The surface covered by this binder ran across two chemically different kinds of ground: a stretch of helices bearing hydrophobic side chains, and arginines scattered over the helices and a loop. It belonged to an Rrf2 family transcriptional regulator from Planctomycetota.

Target sequence: MQLPIKAHYASLAMLALARQHQSGQLLTARTIAQEHEIPIQFLGQILQQLRTAGLIVSSRGSSGGFRLGRNPDSITMASVVEAVCSGSCNDYASSGETNDPDHNIVSDVWRELSELQSQFLEKLTLGELLRRAMPVTSGMFYI

The starting design was a helical minibinder of 80 residues: SSYDEKEEKLGEFDDALTDEQYDQAEDLFLEALWKAAKKYIEKLSDDEIFEKAMELFVETFGEIQKDNPEIQALLKKLLN

Predicted structure:
Amino acid sequence: MQLPIKAHYASLAMLALARQHQSGQLLTARTIAQEHEIPIQFLGQILQQLRTAGLIVSSRGSSGGFRLGRNPDSITMASVVEAVCSGSCNDYASSGETNDPDHNIVSDVWRELSELQSQFLEKLTLGELLRRAMPVTSGMFYI
Amino acid sequence: SSYDEKEEKLGEFDDALTDEQYDQAEDLFLEALWKAAKKYIEKLSDDEIFEKAMELFVETFGEIQKDNPEIQALLKKLLN
Repeated sequence: MQLPIKAHYASLAMLALARQHQSGQLLTARTIAQEHEIPIQFLGQILQQLRTAGLIVSSRGSSGGFRLGRNPDSITMASVVEAVCSGSCNDYASSGETNDPDHNIVSDVWRELSELQSQFLEKLTLGELLRRAMPVTSGMFYI
Repeated sequence: SSYDEKEEKLGEFDDALTDEQYDQAEDLFLEALWKAAKKYIEKLSDDEIFEKAMELFVETFGEIQKDNPEIQALLKKLLN
């Protein structure tokens, strides 16, 4: 199952903010675009959608920008995908009404795969993703 | 770059807003960024696109706040 590229870029933005969570440093939209290879054509909408979902907050001022709205261990990757996926991460097994048994059998396979993907994303937190991105010597001792 | 200076001015502008004005302004700026990027991607650098987003933001927020002379003055400072 392939997630839309927008979900990938939203996850990169969230990871960038997670790295600054403990320091409290805010990142501007411009910094996120320049330093994390997030294409600017996606960025405005991604940040707006993440903000609407409460996953990030903006703070005003000359040192202003964005930060996580919640602790990274309380942010599931499923919630990040849902915030920016306006139906494009749809149920691939969702179909119109049908009486064909073979259609239902095949649709059930795609539904099962979609459920496994959702379960995986619901168990994966942004905090765990951050720990995967950190230097190996620190992370290997804390499972 | 010239956007570094404008980004600092944007922070000063934001500080002068009420909480409600700031929430509206932030949404409008992010929308302006998406629109400017859609129009100018592959034609302008990222910084130039942020500059276009600023111009579009000033236009849209300025129209919403057209009867607020304090905001109009702040918007003029933002572009200078």

All structures and outcomes here were computed, and none was measured in an experiment.

The binder's second helix lay against target Gly44, Leu47, Gln48 and Phe66, and its third helped cover target Ile40. Acidic binder side chains paired with the target's Arg30, Arg51 and Arg60. At each step, a script made one or more edits to the parent sequence, meaning the best design up to that point.

The first step was Ile41→Leu, in a binder loop where the isoleucine rested against target Gln41. The variant was predicted to bind far less strongly, and it could not be placed reliably on the target. Leucine is the same size as isoleucine but branches one carbon farther from the backbone, so shape may have mattered here.

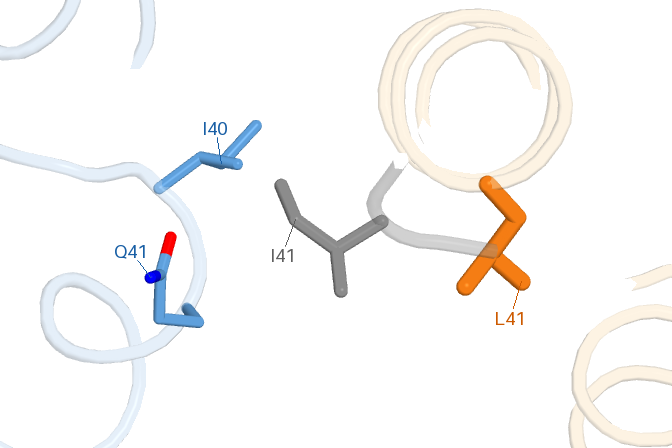
Ile41→Leu overlaid on the parent's pose near target Ile40 and Gln41, with the old side chain in gray, the new one in orange and target residues in blue. These views use one predicted model apiece and draw its polar contacts as dashes; the text goes by what most predictions agree on, which may be fewer bonds.

The next step combined Glu7→Lys, Leu17→Tyr, Glu26→Phe and Ile49→Gln. Binder Glu7 had engaged target Thr28 and Arg30, Leu17 had a backbone hydrogen bond with target Arg60, Glu26 lay against target Arg51 and Ser58, and Ile49 touched target Ile40. With these edits made, predicted binding was much poorer. No trustworthy pose emerged. Putting lysine where an acid had faced an arginine plausibly caused repulsion, although any of the four edits could have contributed.

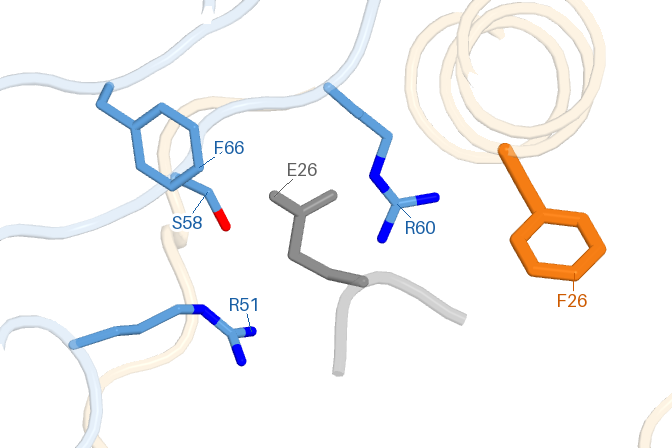
Glu26→Phe overlaid on the parent's pose, with target Arg51, Ser58, Arg60 and Phe66.

Tyr22→Phe removed a hydroxyl from the binder's second helix. The tyrosine had hydrogen-bonded to target Ser58 while leaning on that serine and on target Arg60. The prediction: a better binder. The hydrogen bond was gone, but the ring now lay along target Ser58, Ser59 and Arg60, and binder Leu33 reached target Leu43. A snug fit for the ring was perhaps worth more than the polar bond. This variant became the parent sequence.

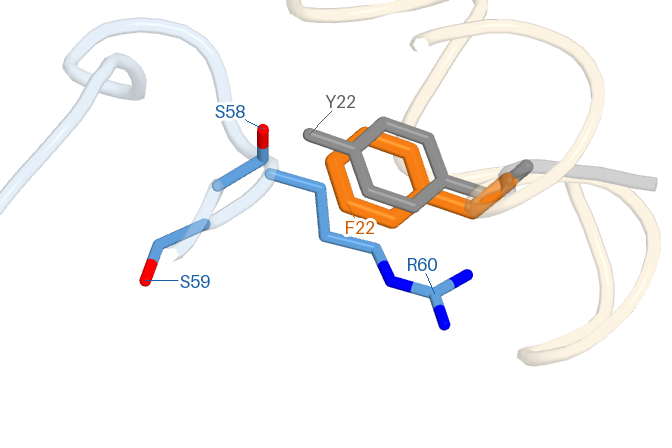
Tyr22→Phe beside target Ser58, Ser59 and Arg60.

Glu7→Ile, Asp14→Ala, Glu26→Leu and Leu33→Ile came together. The three acids had contacted target Thr28 and Arg30, Arg60, and Ser58, respectively, while binder Leu33 sat against target Ile40, Leu43 and Gly44. Given these edits, the model expected greatly diminished binding. Ile7 found no lasting partner, Ala14 only grazed target Arg60, Leu26 met target Arg51 and Phe66, and Ile33 kept only target Gly44. Lost polar bonds and thinner packing may both have played a part.

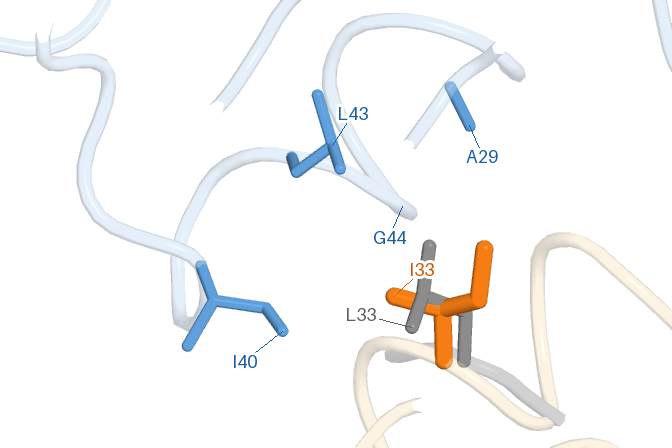
Leu33→Ile among target Ala29, Ile40, Leu43 and Gly44.

Asp15→Lys reversed a charge in the binder's first helix, where the aspartate had hydrogen-bonded to the backbone of target Gly61. With it applied, computed binding was sharply reduced. The lysine merely brushed target Arg60, and binder Glu7 lost its hold on target Thr28. Lysine's side chain cannot accept a hydrogen bond as aspartate's does, and its positive charge probably sat badly beside an arginine.

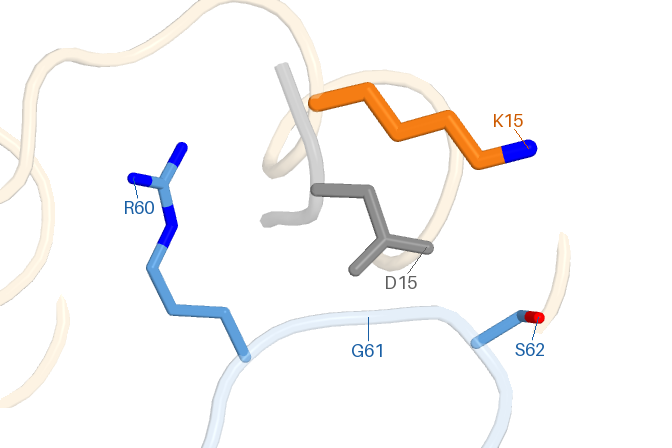
Asp15→Lys next to target Arg60, Gly61 and Ser62.

Asp14→Pro changed the neighboring binder residue, which had rested on target Arg60. This variant was expected to bind much less strongly, and the model settled on no clear arrangement. Proline lacks the backbone hydrogen that helices use to hold together, so it may have distorted the first helix.

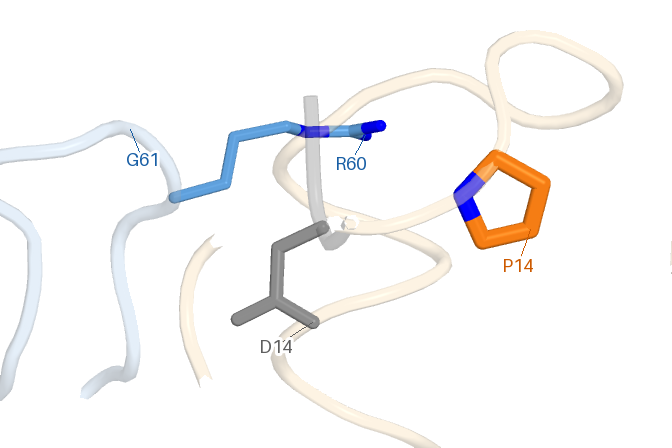
Asp14→Pro overlaid on the parent's pose, near target Arg60 and Gly61.

Phe22→Ile replaced the binder ring that lay along target Ser58, Ser59 and Arg60. Once the edit was made, binding was predicted to be far poorer, with no dependable pose to inspect. Hydrophobicity alone apparently was not enough. A branched side chain offers no flat face to lay against a backbone or an arginine.

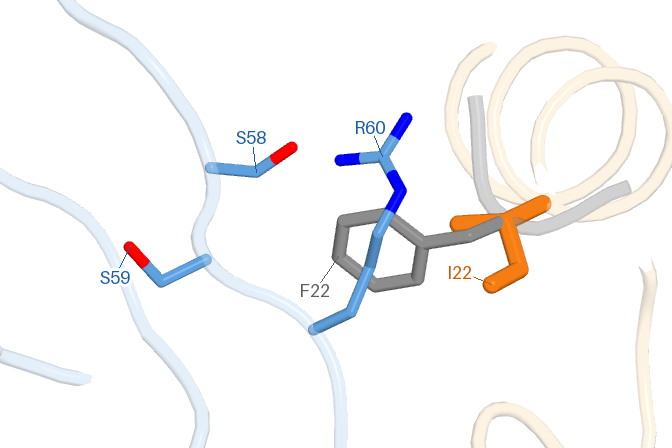
Phe22→Ile with target Ser58, Ser59 and Arg60.

Another step joined Glu7→Ser, Asp14→Glu, Asp47→Leu and Ile49→Phe. Binder Glu7 and Asp47 had both formed salt bridges with target Arg30, while Asp14 touched target Arg60 and Ile49 touched target Ile40. The computed verdict: a much worse binder. Its position on the target was uncertain. Taking two acidic partners away from Arg30 was a plausible cause, though not separable from the other edits.

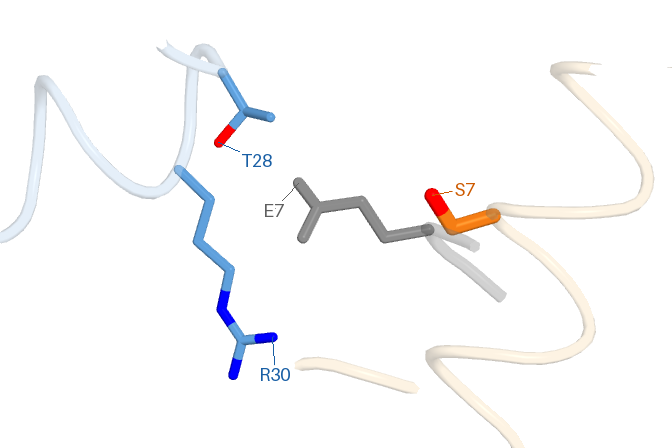
Glu7→Ser near target Thr28 and Arg30.

Glu26→Phe was then tried alone, replacing a second-helix glutamate that hydrogen-bonded to target Ser58. The model expected binding to be severely diminished. The new ring contacted target Arg51, Ser58 and Phe66, but the hydrogen bond disappeared, as did backbone hydrogen bonds linking binder Asp23 to target Arg51 and binder Asp27 to target Gln48. The bulky ring may have gained its own contacts by nudging the rest of the helix out of place.

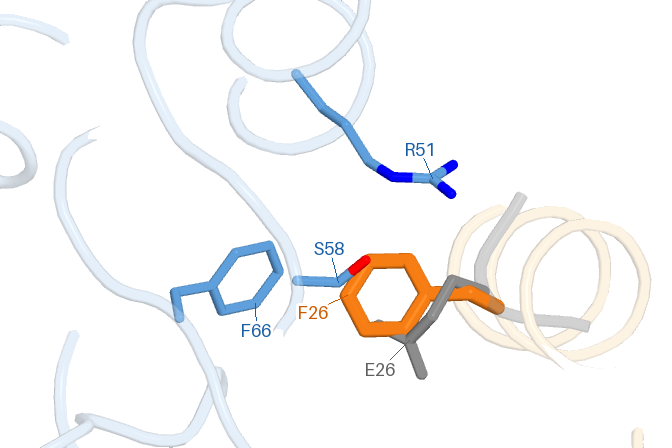
Glu26→Phe among target Arg51, Ser58 and Phe66.

Next came Glu7→Asp, Phe22→Tyr, Ala37→Ile and Asp46→Lys. Binder Glu7 had held target Thr28 and Arg30, Phe22 lined target Ser58 through Arg60, and Ala37 and Asp46 both touched target Ile40. With these applied, modelled binding was heavily reduced, and no convincing complex formed. The return to tyrosine undid an earlier gain, and isoleucine may have crowded a spot suited to something small, but the individual effects were unresolved.

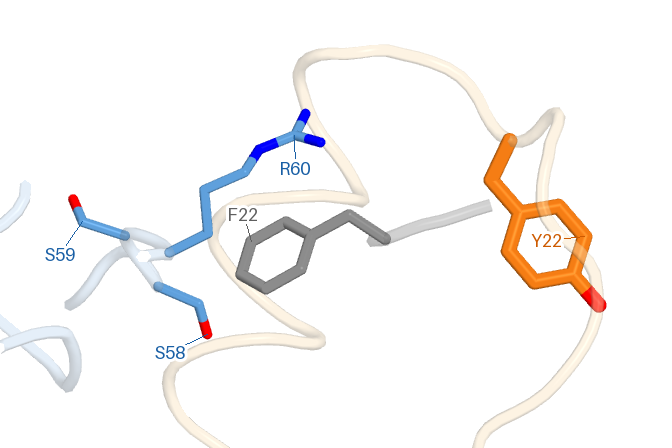
Phe22→Tyr overlaid on the parent's pose, beside target Ser58, Ser59 and Arg60.

Asp19→Ala, Phe22→Val, Ala37→Ser and Phe50→Ile followed. Binder Asp19 had a salt bridge with target Arg60, which Phe22 also touched. Binder Ala37 met target Ile40, and Phe50 spanned target Ala29, Arg30 and Ile40. By the model's estimate, this variant bound far less strongly. It lacked a reliable pose, possibly because two aromatic rings and a charge pair went at once.

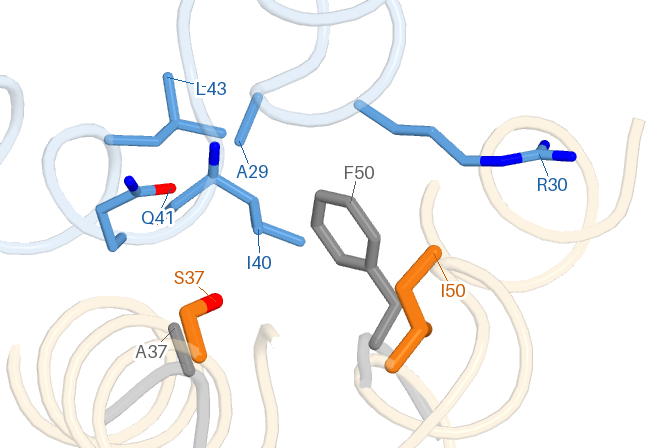
Phe50→Ile and Ala37→Ser overlaid on the parent's pose, with target Ala29, Arg30, Ile40, Gln41 and Leu43.

Ile41→Val shortened the binder loop residue that rested on target Gln41. With this edit made, predicted binding was better. The valine only skimmed target Ile40 and Gln41, so the contacts did not explain the gain. Valine shares isoleucine's branch next to the backbone, which leucine lacks, and the loop may have preferred that shape with less bulk. Val41 joined Phe22 in the parent sequence.

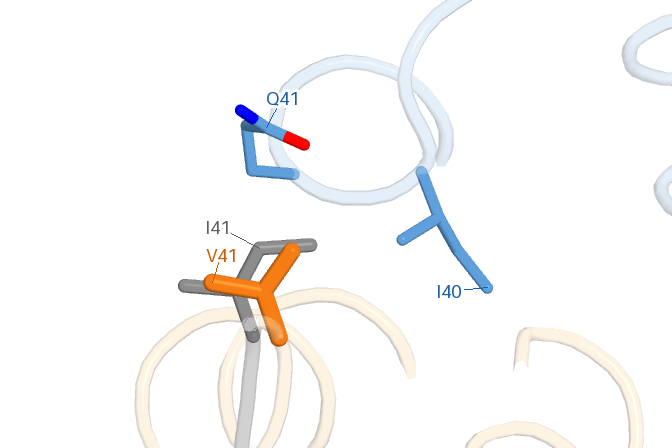
Ile41→Val beside target Ile40 and Gln41.

Asp14→Asn neutralized a binder residue that, in this parent sequence, had a backbone hydrogen bond with target Arg60. The prediction: essentially no change in binding. Asparagine made only light contact with that arginine, which suggested that a negative charge was dispensable here. The edit was not kept.

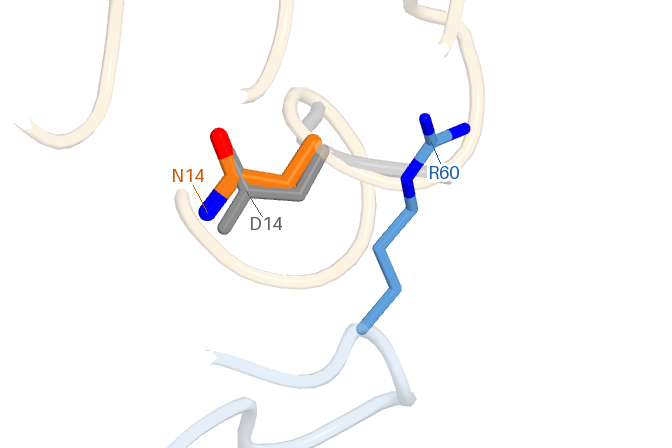
Asp14→Asn next to target Arg60.

Leu17→Glu, Glu26→Gln, Asp47→Glu and Phe50→Tyr made up the following step. Binder Leu17 and Glu26 had hydrogen bonds with target Arg60 and Ser58, respectively, Asp47 paired with target Arg30, and Phe50 covered target Ala29, Arg30 and Ile40. Given this set, the model expected much weaker binding and could not dock the variant with confidence. Three of the edits looked conservative, but with no contacts to read, the loss could not be pinned on the fourth.

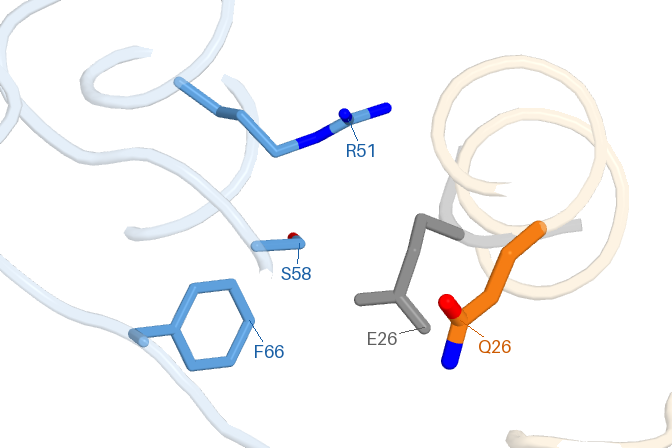
Glu26→Gln overlaid on the parent's pose, among target Arg51, Ser58 and Phe66.

Then came Asp4→Ser, Asp19→Glu, Phe22→Pro and Leu30→Ser. The two aspartates had formed salt bridges with target Arg30 and Arg60, respectively. Binder Phe22 lay along target Ser58 through Arg60, and Leu30 nestled against target Leu47, Gln48 and Phe66. With these applied, predicted binding was drastically reduced, and the pose was left undetermined. A proline within the second helix and a small polar residue on a hydrophobic patch were both reasonable suspects.

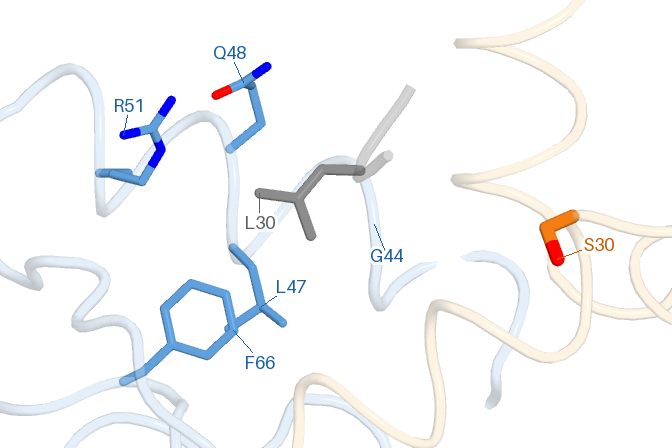
Leu30→Ser overlaid on the parent's pose, with target Gly44, Leu47, Gln48, Arg51 and Phe66.

Asp14→Asn returned alongside Ala37→Gly, Lys38→Gln and Phe61→Met. Binder Asp14 had its backbone hydrogen bond with target Arg60 and Ala37 touched target Ile40, while Lys38 in the second helix and Phe61 in the third had no persistent target contact. The variant was predicted to bind more strongly.

Asn14 rested on target Arg60, Gly37 grazed target Ile40 and Gln41, Gln38 brushed target Gln41, and Met61 stayed out of the interface. Binder Val41 now sat more firmly on target Ile40 and Gln41, although binder Leu33 lost touch with Ile40. Removing the methyl at position 37 may have let the loop settle closer, but no single edit could be credited. All four entered the parent sequence.

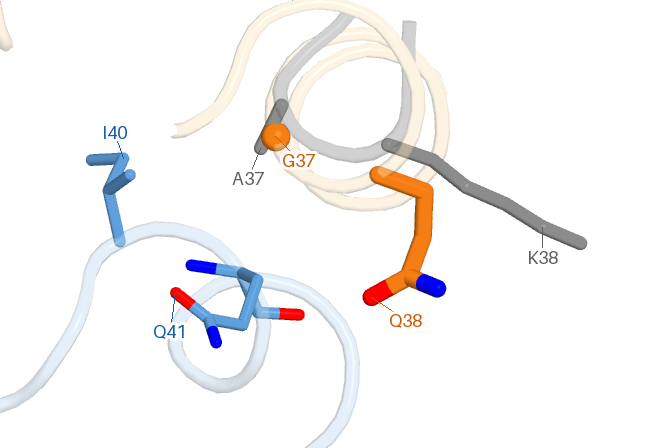
Ala37→Gly and Lys38→Gln near target Ile40 and Gln41.

Asn14→Lys, Leu17→Glu, Phe22→Glu and Gly37→Asn were tried together. The first three binder positions had all contacted target Arg60, and Gly37 lay lightly against target Ile40 and Gln41. With these edits made, binding was expected to be far poorer, and no credible pose remained. Losing the ring while rearranging the charges around Arg60 may have disrupted that end of the interface.

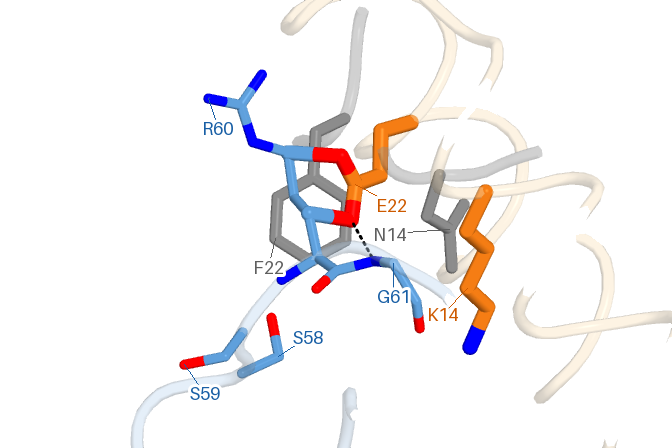
Phe22→Glu and Asn14→Lys with target Ser58, Ser59, Arg60 and Gly61.

Phe22→Trp enlarged the binder ring lying on target Ser58, Ser59 and Arg60. The computed result: a worse binder. Tryptophan touched the same target residues, but binder Glu26 lost its hydrogen bond to target Ser58. The larger ring probably preserved the flat packing while crowding its neighbor, which would fit a milder loss than isoleucine had caused.

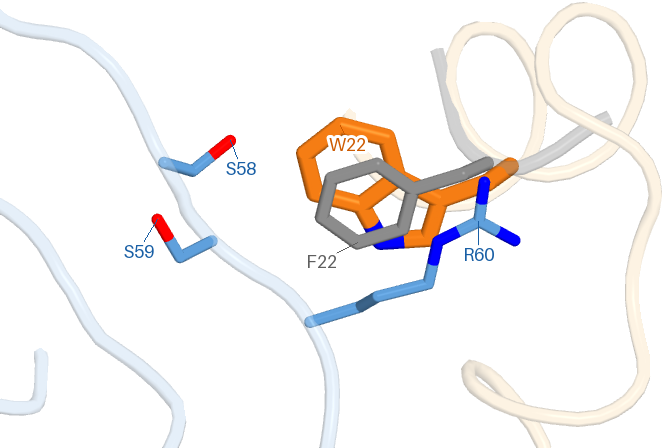
Phe22→Trp beside target Ser58, Ser59 and Arg60.

The best design overall carried Asp14→Asn, Tyr22→Phe, Ala37→Gly, Lys38→Gln, Ile41→Val and Phe61→Met. It was predicted to bind far better than the starting design, with a confidently modelled interface.

Final sequence: SSYDEKEEKLGEFNDALTDEQFDQAEDLFLEALWKAGQKYVEKLSDDEIFEKAMELFVETMGEIQKDNPEIQALLKKLLN

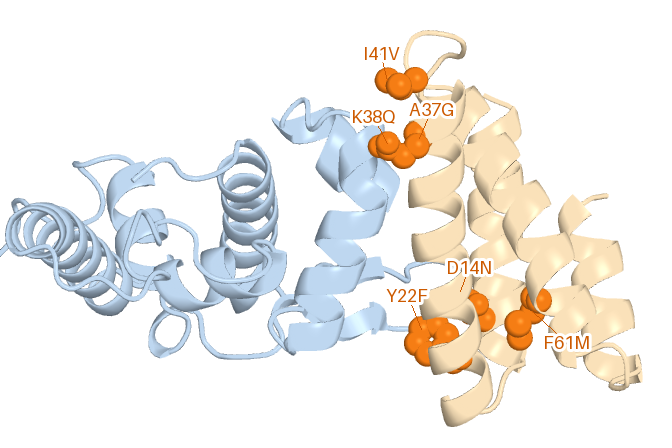
The whole final complex, with the target in pale blue, the binder in pale orange and the side chains that differ from the start as orange spheres.

The predictions favored a binder that met the target's arginines with acids: Asp4, Glu7 and Asp47 for target Arg30, Asp23 and Asp27 for target Arg51, and Asp19 for target Arg60. They also favored hydrogen-bond acceptors at binder positions 15 and 26, facing the target's Gly61 backbone and Ser58. Hydrophobic packing came from binder Leu30 on target Leu47 and Phe66, Leu33 and Trp34 around target Gly44, and Ile49 and Phe50 on target Ile40. Many of these positions were edited only in groups or not at all, so their individual importance remained an inference.

Single edits gave the clearest preferences. Binder position 22 did best with phenylalanine, ahead of tyrosine, tryptophan and isoleucine, and position 41 did best with valine. Position 14 accepted aspartate or asparagine. On weaker evidence, position 37 suited a very small residue. The predictions argued against lysine at binder position 15, proline at 14, a bulky ring at 26, leucine at 41, and combinations that stripped acidic partners from the target's arginines.